Client: My target is an excisionase family DNA binding protein from Pseudomonadota: MGTLVTVDINGAADMMKVHPKTILDLIRDGVLPAARIGRAYVLLSKDVLDYVQQQITNQTAERLAIQGRQIRPPDKRPRRTRRSPPNL

My starting antibody Fv is: VH: QVQLVQSGAEVKKPGASVKVSCKGSGYSIANDDIHWVRQAPGQRLEWIGEIDTESGITYYNQKFKGRVTLTVDISASTAYMELSSLRSEDTAVYYCARFLKLFRPRDQQEVWGQGTLVTVSS VL: DVVMTQSPLSLPVTPGEPASISCRSSQSLVNWFGKNSLNWYLQKPGQSPQLLIYGASNRASGVPDRFSGSGSGTDFTLKISRVEAEDVGVYYCMQNLQLPYTFGQGTKVEIK

Backbone model:
Amino acid sequence: MGTLVTVDINGAADMMKVHPKTILDLIRDGVLPAARIGRAYVLLSKDVLDYVQQQITNQTAERLAIQGRQIRPPDKRPRRTRRSPPNL
Amino acid sequence: QVQLVQSGAEVKKPGASVKVSCKGSGYSIANDDIHWVRQAPGQRLEWIGEIDTESGITYYNQKFKGRVTLTVDISASTAYMELSSLRSEDTAVYYCARFLKLFRPRDQQEVWGQGTLVTVSS
Amino acid sequence: DVVMTQSPLSLPVTPGEPASISCRSSQSLVNWFGKNSLNWYLQKPGQSPQLLIYGASNRASGVPDRFSGSGSGTDFTLKISRVEAEDVGVYYCMQNLQLPYTFGQGTKVEIK
């Protein structure tokens, strides 16, 4: 049993640099794992960081794919809209 | 057959309060959000606020700050909106709604209550 | 607050003809998933609003395929390929990216 670091909605929001409402929406949408203990949501900091890492990886890969298309001969495939960070 | 069923029309005098109920029928409103939206005659829809039914966390449109209170009674599967210090411009149809999920909308239907007319007149 | 601006505000149409409604937001509506936080609603006379389109382009369950949404960022369009009598009412766009959620002025579609 290792030491688990827990955060509430505000702590997760600080970690992700978003408004607390965004964290609540992500919990409600089933994107961030959380438990309700009493009146508070509790998250494991590891799960928040894993979500952040997934977003970093996905958005970096999309950015590089766009750059790769710019180097190739004319591409007939439609261009894709890049993902934006959460609105604060 | 999932529905949100609201309380009946209200007539109020200026300065009074009104409390509108919104009952989940065919499901429990636990583990979701209930939003409140109003529409004055001939006007656009206006978002009032929301309550997370699991935690009780609320967010309010600042236009209504201090006059609106959202609550929920999970055991009755009922959400409430109370609006105080009523004015004639508060005359509107008030809706409750369960919006689609913001980030993963795949597993939910959006549901609106039938609306509650609140008339504020002398 | 994000300002939502619709045009036209009134749209008389002939049955069977197409209709197109524009919605512009005062700022980008793209969320963390790269999706547009823009919904379209129809409010038929005497009824509650009903969701037609979510995420700018996805039809809600049970919505006929004559309804389509497009656009990204700040400029969005709802199209009805062939207007039917049951399509009359007021159409609203709404942003749900940030609080408070805000609606457009509405576009009244009616049969002429």
């Amino acid at each position: 049993m290792g030491t688990l670091v827990t955060v509430d909605i505000n702590g997760a929001a600080d970690m992700m640099k978003v408004h607390p409402k965004t964290i609540l929406d992500l919990i409600r949408d089933g994107v961030l794992p959380a438990a309700r203990i009493g009146r508070a949501y509790v998250l494991l900091s590891k799960d928040v960081l894993d979500y952040v890492q997934q977003q970093i990886t996905n958005q970096t890969a999309e950015r590089l794919a766009i750059q790769g298309r710019q180097i190739r001969p004319p591409d007939k495939r439609p261009r894709r809209t890049r993902r934006s960070p959460p609105n604060l | 057959q999932v529905q949100l069923v609201q309380s009946g029309a209200e007539v109020k005098k200026p300065g009074a309060s009104v409390k509108v109920s919104c009952k989940g029928s065919g499901y429990s409103i636990a583990n979701d959000d209930i939003h409140w939206v109003r529409q004055a005659p001939g006007q656009r829809l206006e978002w009032i606020g929301e309550i997370d039914t699991e935690s009780g966390i609320t967010y309010y449109n600042q236009k209504f700050k201090g006059r609106v209170t959202l609550t929920v009674d999970i055991s009755a599967s009922t959400a409430y909106m109370e609006l105080s210090s009523l004015r004639s411009e508060d005359t509107a149809v008030y809706y409750c709604a369960r919006f689609l999920k913001l980030f993963r909308p795949r597993d939910q239907q959006e549901v609106w209550g039938q609306g509650t007319l609140v008339t504020v007149s002398s | 607050d994000v300002v939502m601006t619709q045009s036209p505000l009134s749209l008389p149409v002939t049955p069977g003809e197409p209709a197109s409604i524009s919605c512009r937001s005062s700022q980008s509506l793209v969320n963390w998933f790269g999706k547009n936080s823009l919904n379209w609603y129809l409010q038929k006379p005497g009824q509650s609003p009903q969701l037609l389109i979510y995420g700018a382009s996805n039809r809600a369950s049970g919505v006929p395929d004559r309804f389509s949404g497009s656009g990204s960022g700040t400029d969005f369009t709802l199209k009805i390929s062939r207007v039917e009598a049951e399509d009359v009412g007021v159409y609203y766009c709404m942003q749900n990216l940030q609080l408070p959620y805000t609606f457009g002025q509405g576009t009244k579609v009616e049969i002429k």

Where do they meet?

Consultant: Mainly along the target helix carrying K21, L24, D25, L26, R28 and D29. CDR-H3 lies against D25, L26 and D29, CDR-H2 reaches strand residues R36 and Y41, and CDR-L1 covers M16 and V18. Antibody residues carry a VH or VL label, the others are the target's, and numbering is sequential along each chain. All structures and binding effects here are computed rather than measured, so they may be mistaken.

Client: What does VH D32E do in CDR-H1?

Consultant: It is predicted to diminish binding relative to the start. VH D32 only grazes R28, and the glutamate design has no reliable pose. The charge is unchanged, and so faint a contact does not explain the loss.

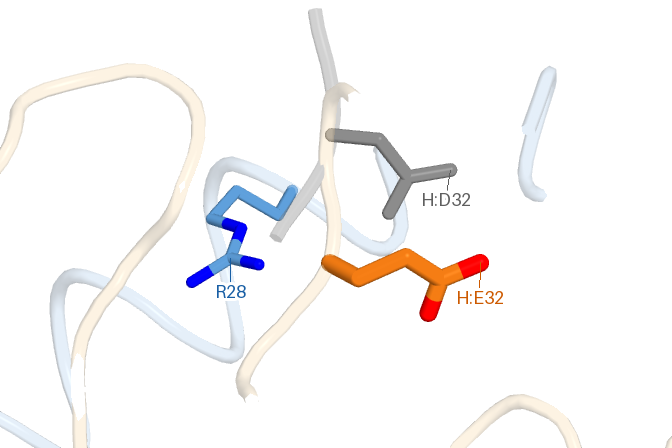
VH D32E beside R28, with the old side chain gray, the new one orange and target residues blue. These views use one predicted model apiece and draw its polar contacts as dashes; the text counts only contacts that most of the models share.

Client: How about VH S55A + VH F103I, in CDR-H2 and CDR-H3?

Consultant: The pair underperforms the start in silico. VH S55 rests on Y41, while VH F103 lies across D25, L26 and D29 and hydrogen-bonds to D29 through its backbone. The new design cannot be placed confidently. Losing either the hydroxyl or the broad aromatic face could be responsible.

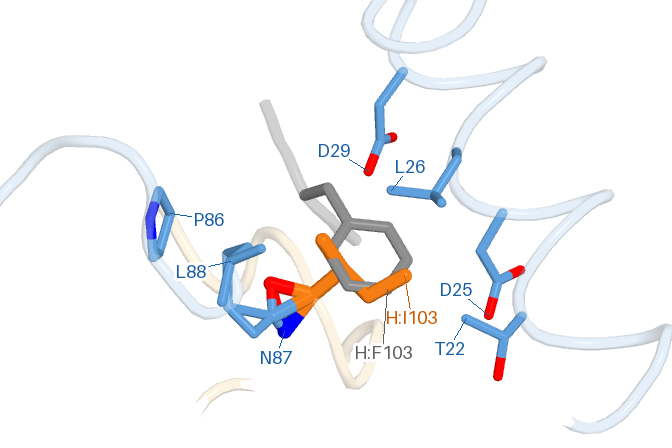
VH F103I with nearby target residues, including T22, D25, L26 and D29.

Client: And VH L102Y in CDR-H3?

Consultant: This design is expected to be a weaker binder than the start. The leucine sits against D25, its backbone bonded to D29. Tyrosine's contacts are uncertain, but a rigid, uncharged ring may fit this acidic patch poorly.

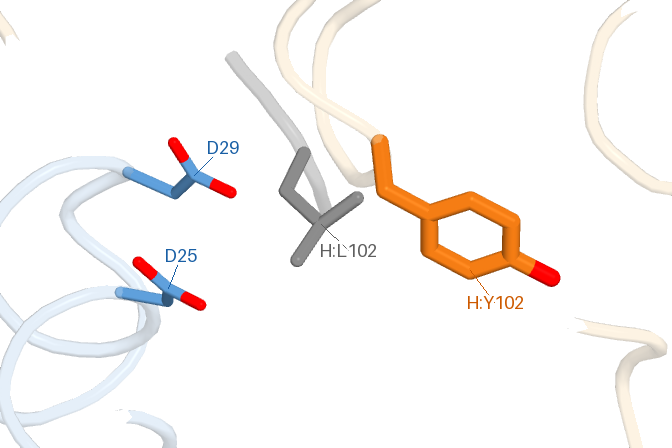
VH L102Y next to D25 and D29.

Client: What happens next door, with VH K101E?

Consultant: Predicted binding diminishes against the start. The lysine lies against D29, and no dependable pose emerges for glutamate. Reversing the charge probably turns an attraction to that aspartate into repulsion.

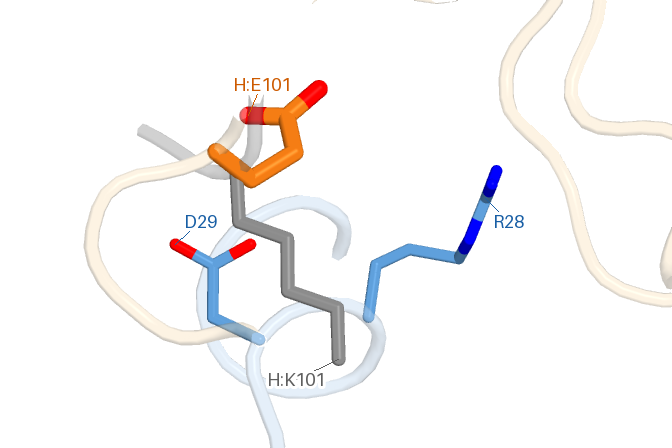
VH K101E laid onto the earlier design's pose, with R28 and D29.

Client: What about VH S55G in CDR-H2?

Consultant: It underperforms in silico, so the start remains the running best. Serine contacts the Y41 ring, whereas glycine has no side chain to offer and may loosen the loop. That is an inference, since the new pose is unresolved.

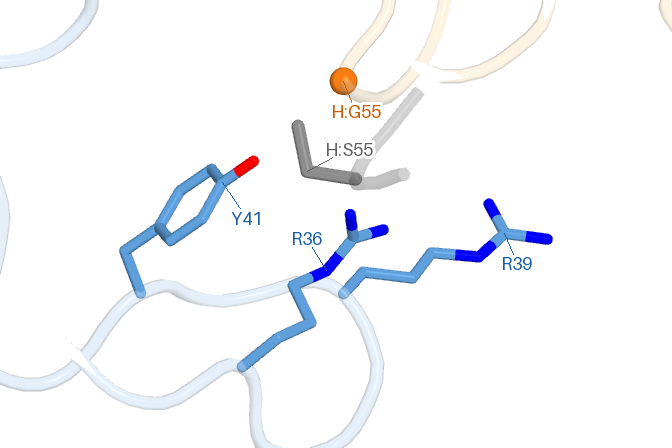
VH S55G near R36, R39 and Y41.

Client: How does VH D33Q in CDR-H1 fare?

Consultant: It is predicted to boost binding and becomes the running best. The aspartate sits close to D25, negative beside negative. Neutral glutamine instead hydrogen-bonds to D25 and leans on R28. Relief of that repulsion plausibly outweighs the loss of VL W32's contact with Y51.

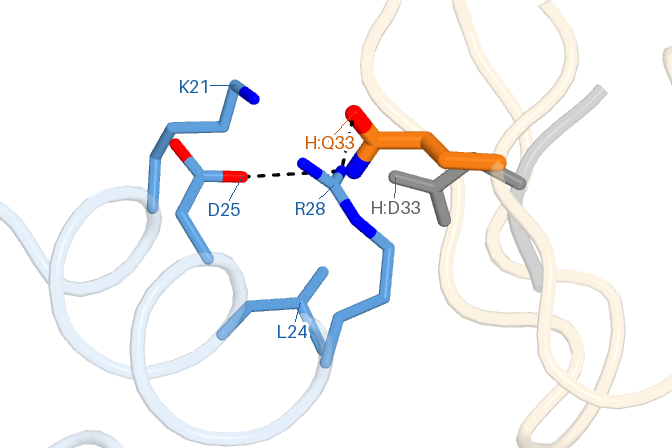
VH D33Q among K21, L24, D25 and R28.

Client: On that background, what does VH L102R do?

Consultant: It outperforms the running best in silico and is carried forward with VH D33Q. Arginine keeps leucine's contact with D25 and the backbone bond to D29. It adds a salt bridge to D25, and both touches and hydrogen-bonds to T22 and L88, the latter through the target's backbone. A flexible chain with a positive tip appears well matched to this acidic surface. Elsewhere, VL W32 gains a hydrogen bond to the M16 backbone.

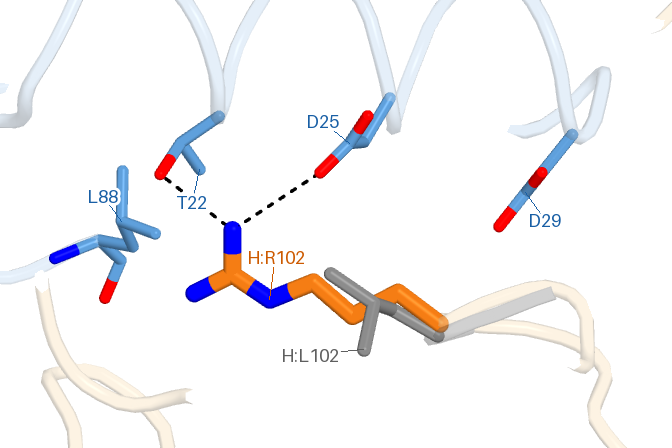
VH L102R with T22, D25, D29 and L88, the old binder laid onto the new pose.

Client: What about VH D32S + VH Q33M in CDR-H1?

Consultant: That design is expected to be a far weaker binder than the running best, and it has no trustworthy pose. Methionine cannot reproduce glutamine's hydrogen bond to D25, while serine removes a negative charge at the fringe of R28. Their separate effects are unknown.

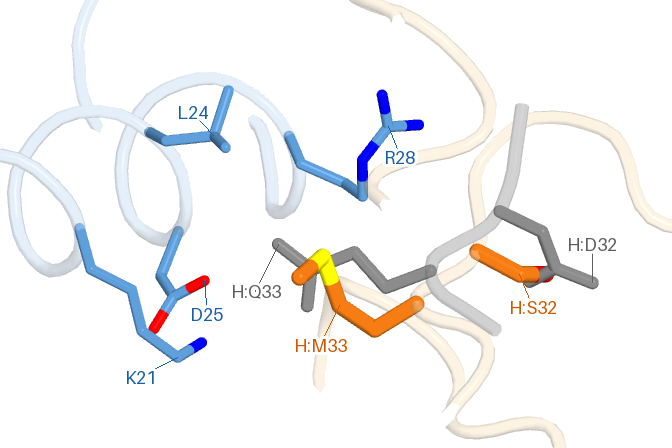
VH D32S + VH Q33M laid onto the earlier design's pose, with K21, L24, D25 and R28.

Client: And VH Q33Y alone?

Consultant: It is predicted to diminish binding sharply. Glutamine fits against D25 and R28, and a stiff aromatic ring may crowd that stretch of helix. Without a credible pose for tyrosine, this remains conjecture.

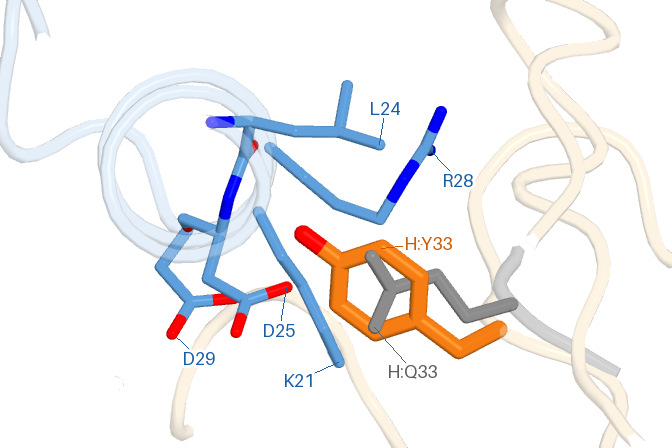
VH Q33Y laid onto the earlier design's pose, with K21, L24, D25, R28 and D29.

Client: In CDR-L1, how does VL V30L + VL W32Q do?

Consultant: It underperforms the running best in silico. Neither residue at VL position 30 makes a steady contact. The tryptophan touches M16, V18 and Q55 and forms hydrogen bonds with M16 and Q59, whereas glutamine keeps only V18. That smaller footprint is a likely cost despite new VH contacts with R28 and G30, though the edits are not separated.

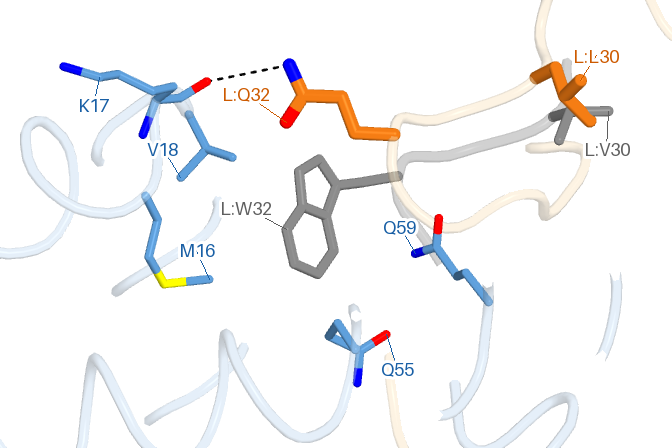
VL V30L + VL W32Q with M16, K17, V18, Q55 and Q59.

Client: What does VH D32E do on the present background?

Consultant: Predicted binding is essentially unchanged, and the edit is not kept. Either acid merely brushes R28. VH N31 gains a hydrogen bond to R28, and VH E54 gains an R36 salt bridge and contact with Y41, without net benefit. Since this edit underperforms on the starting design, its effect seems to depend on context.

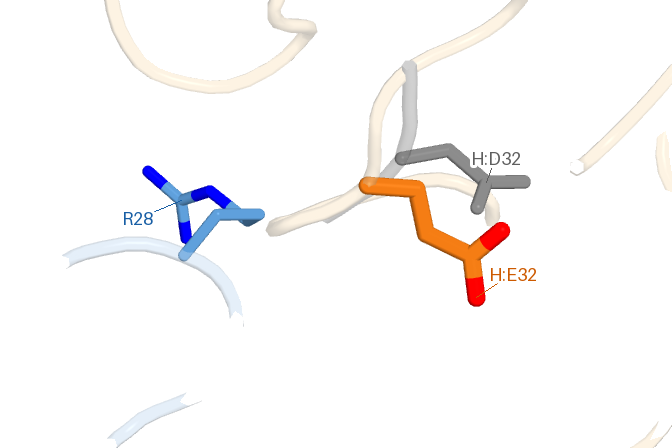
VH D32E alongside R28.

Client: And VH D52N + VH T53P in CDR-H2?

Consultant: Together they underperform the running best by a wide margin in silico. VH D52 rests on L24, VH T53 has no lasting contact, and the edited design cannot be positioned reliably. Asparagine removes a negative charge near R28, and proline restricts the backbone and may reshape the loop. Either could matter.

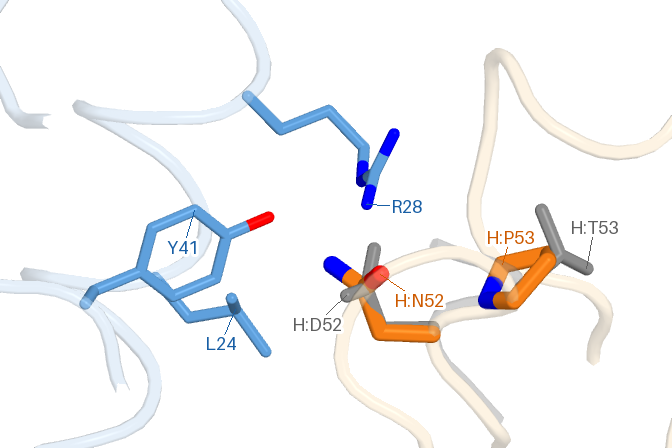
VH D52N + VH T53P laid onto the earlier design's pose, with L24, R28 and Y41.

Client: What about VL L97F in CDR-L3?

Consultant: The result is expected to be a weaker binder than the running best. Leucine just reaches L88 at the target's C-terminus, while phenylalanine finds no steady partner. Such a small change in contacts leaves the drop largely unexplained.

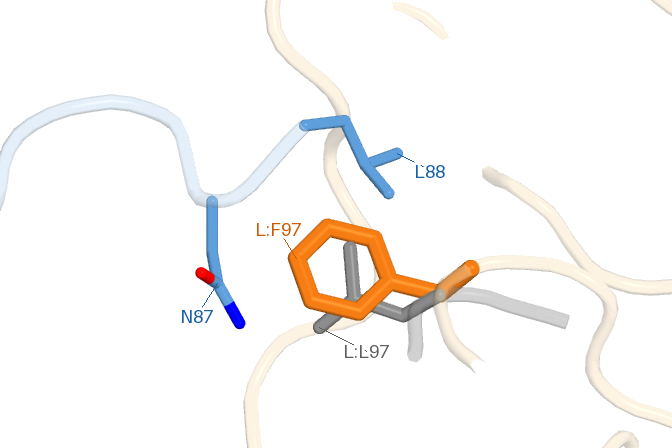
VL L97F near N87 and L88.

Client: How does VL W32I in CDR-L1 compare?

Consultant: It is predicted to diminish binding. Isoleucine retains only the bond from its backbone to Q59, giving up M16, V18 and Q55. The pose shifts, with VH Q33 leaving R28 and VH E54 gaining a salt bridge to R36. Hydrophobicity alone seems a poor substitute for tryptophan's broad ring and hydrogen-bond donor.

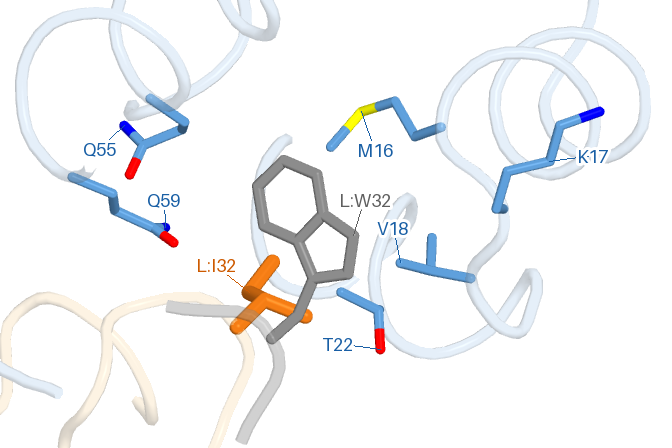
VL W32I with M16, K17, V18, T22, Q55 and Q59.

Client: And VH N31G + VH F103Y, in CDR-H1 and CDR-H3?

Consultant: This pair underperforms the running best in silico. Glycine's backbone hydrogen-bonds to R28, which asparagine only skims. Tyrosine keeps phenylalanine's contacts with D25, L26 and D29 but loses T22, and neighboring VH R102 loses its T22 hydrogen bond and its packing against D25. The added hydroxyl may disturb CDR-H3, though the glycine could also contribute.

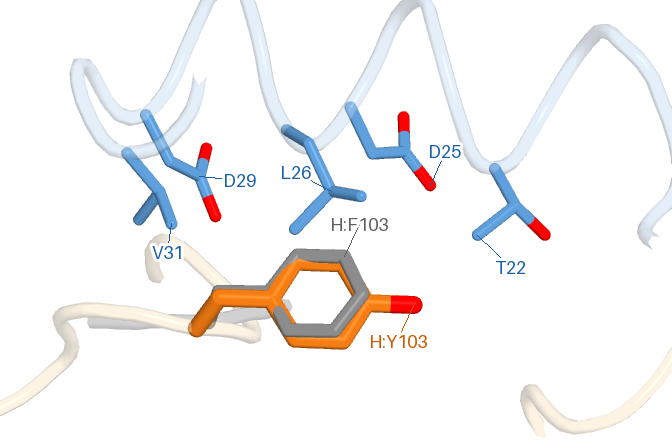
VH F103Y with T22, D25, L26, D29 and V31.

Client: What about VH Q33S + VL N96M, in CDR-H1 and CDR-L3?

Consultant: This design is expected to be a stronger binder, and both edits enter the running best. Serine keeps the R28 contact but gives up the D25 hydrogen bond, and methionine, like asparagine, hardly reaches L88. VH R104 gains a bond to the D29 backbone and VL V30 meets R77, while VH Y59 loses its bond to the K21 backbone. These contacts do not clearly explain the gain, and neither edit can take sole credit.

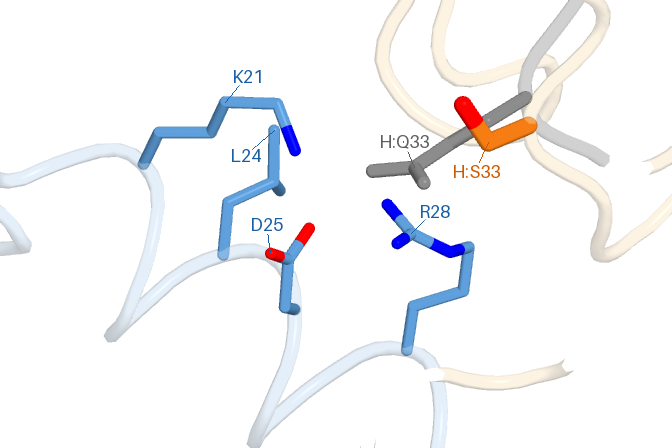
VH Q33S among K21, L24, D25 and R28.

Client: How does VL L97Y + VL L99I fare in CDR-L3?

Consultant: It ties with the running best in silico and is not retained. VL L97 now lies against N87 and shares a backbone hydrogen bond with L88, whereas tyrosine only brushes the tail from P85 to L88. Isoleucine keeps K21 but loses L88, which VH R102 also releases. New contacts from VH Y59 to K21 and from VL W32 to Q59 and P85 may compensate.

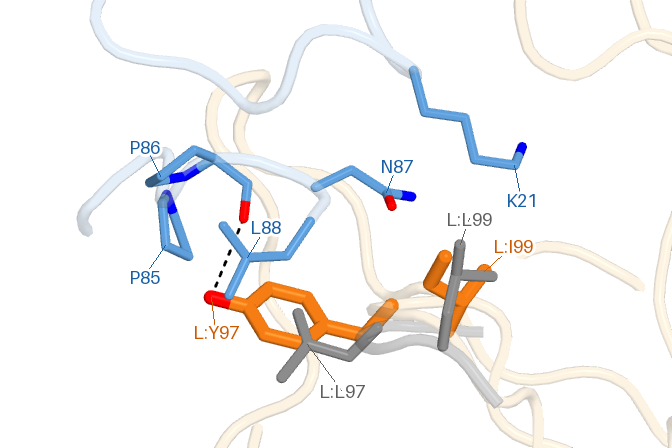
VL L97Y + VL L99I with K21, P85, P86, N87 and L88.

Client: And VH S33W in CDR-H1?

Consultant: It is predicted to diminish binding. Tryptophan keeps serine's R28 contact and adds L24 and a hydrogen bond to D25, but the pose moves. Although VH E54 gains contacts with R28 and Y41, VH D52 leaves L24, and VH R102 loses its T22 bond and D25 packing. The bulky ring seems to win contacts at its neighbors' expense.

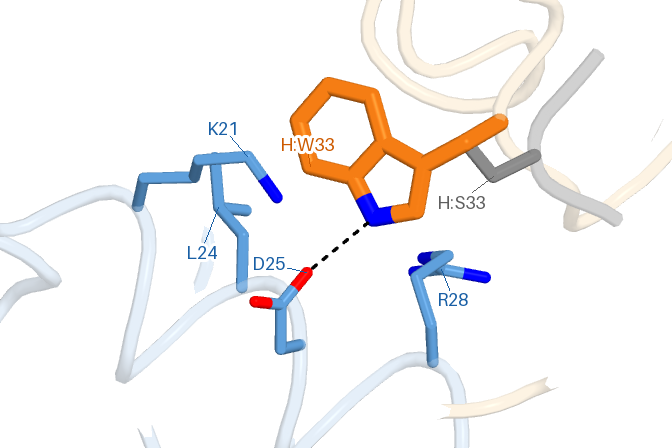
VH S33W among K21, L24, D25 and R28.

Client: Which design ranks highest overall?

Consultant: The one carrying VH D33S + VH L102R + VL N96M. It is expected to be a far stronger binder than the start, with moderate confidence in its modelled interface. Its sequence is: VH: QVQLVQSGAEVKKPGASVKVSCKGSGYSIANDSIHWVRQAPGQRLEWIGEIDTESGITYYNQKFKGRVTLTVDISASTAYMELSSLRSEDTAVYYCARFLKRFRPRDQQEVWGQGTLVTVSS VL: DVVMTQSPLSLPVTPGEPASISCRSSQSLVNWFGKNSLNWYLQKPGQSPQLLIYGASNRASGVPDRFSGSGSGTDFTLKISRVEAEDVGVYYCMQMLQLPYTFGQGTKVEIK

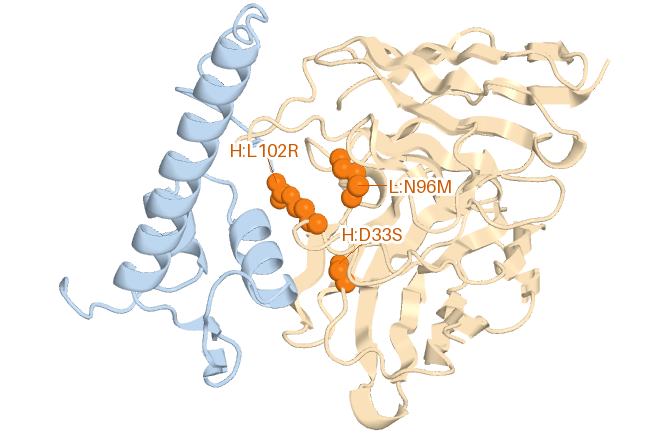
The whole final complex, with the target pale blue, the binder pale orange and side chains that differ from the start as orange spheres.

Client: So what does this target want from a binder?

Consultant: The predictions favor positive charge facing D25 and D29, with arginine at VH 102 and lysine at VH 101, beside a phenylalanine at VH 103 that spans the helix. At VH 33 they favor a neutral, polar residue of modest size: glutamine, or serine when paired with VL M96. They also favor keeping tryptophan at VL 32 over M16 and V18, and serine at VH 55 against Y41. Acids have their place opposite the target's bases, where VH E50 pairs with K21 and VH D52 with R28.

They disfavor acids at VH 33 or VH 101, large aromatics at VH 33, tyrosine at VH 102 and smaller replacements for VL W32. Contacts with the target's tail look more negotiable, and extra contacts appear to be a poor trade when they loosen CDR-H3's hold on the helix.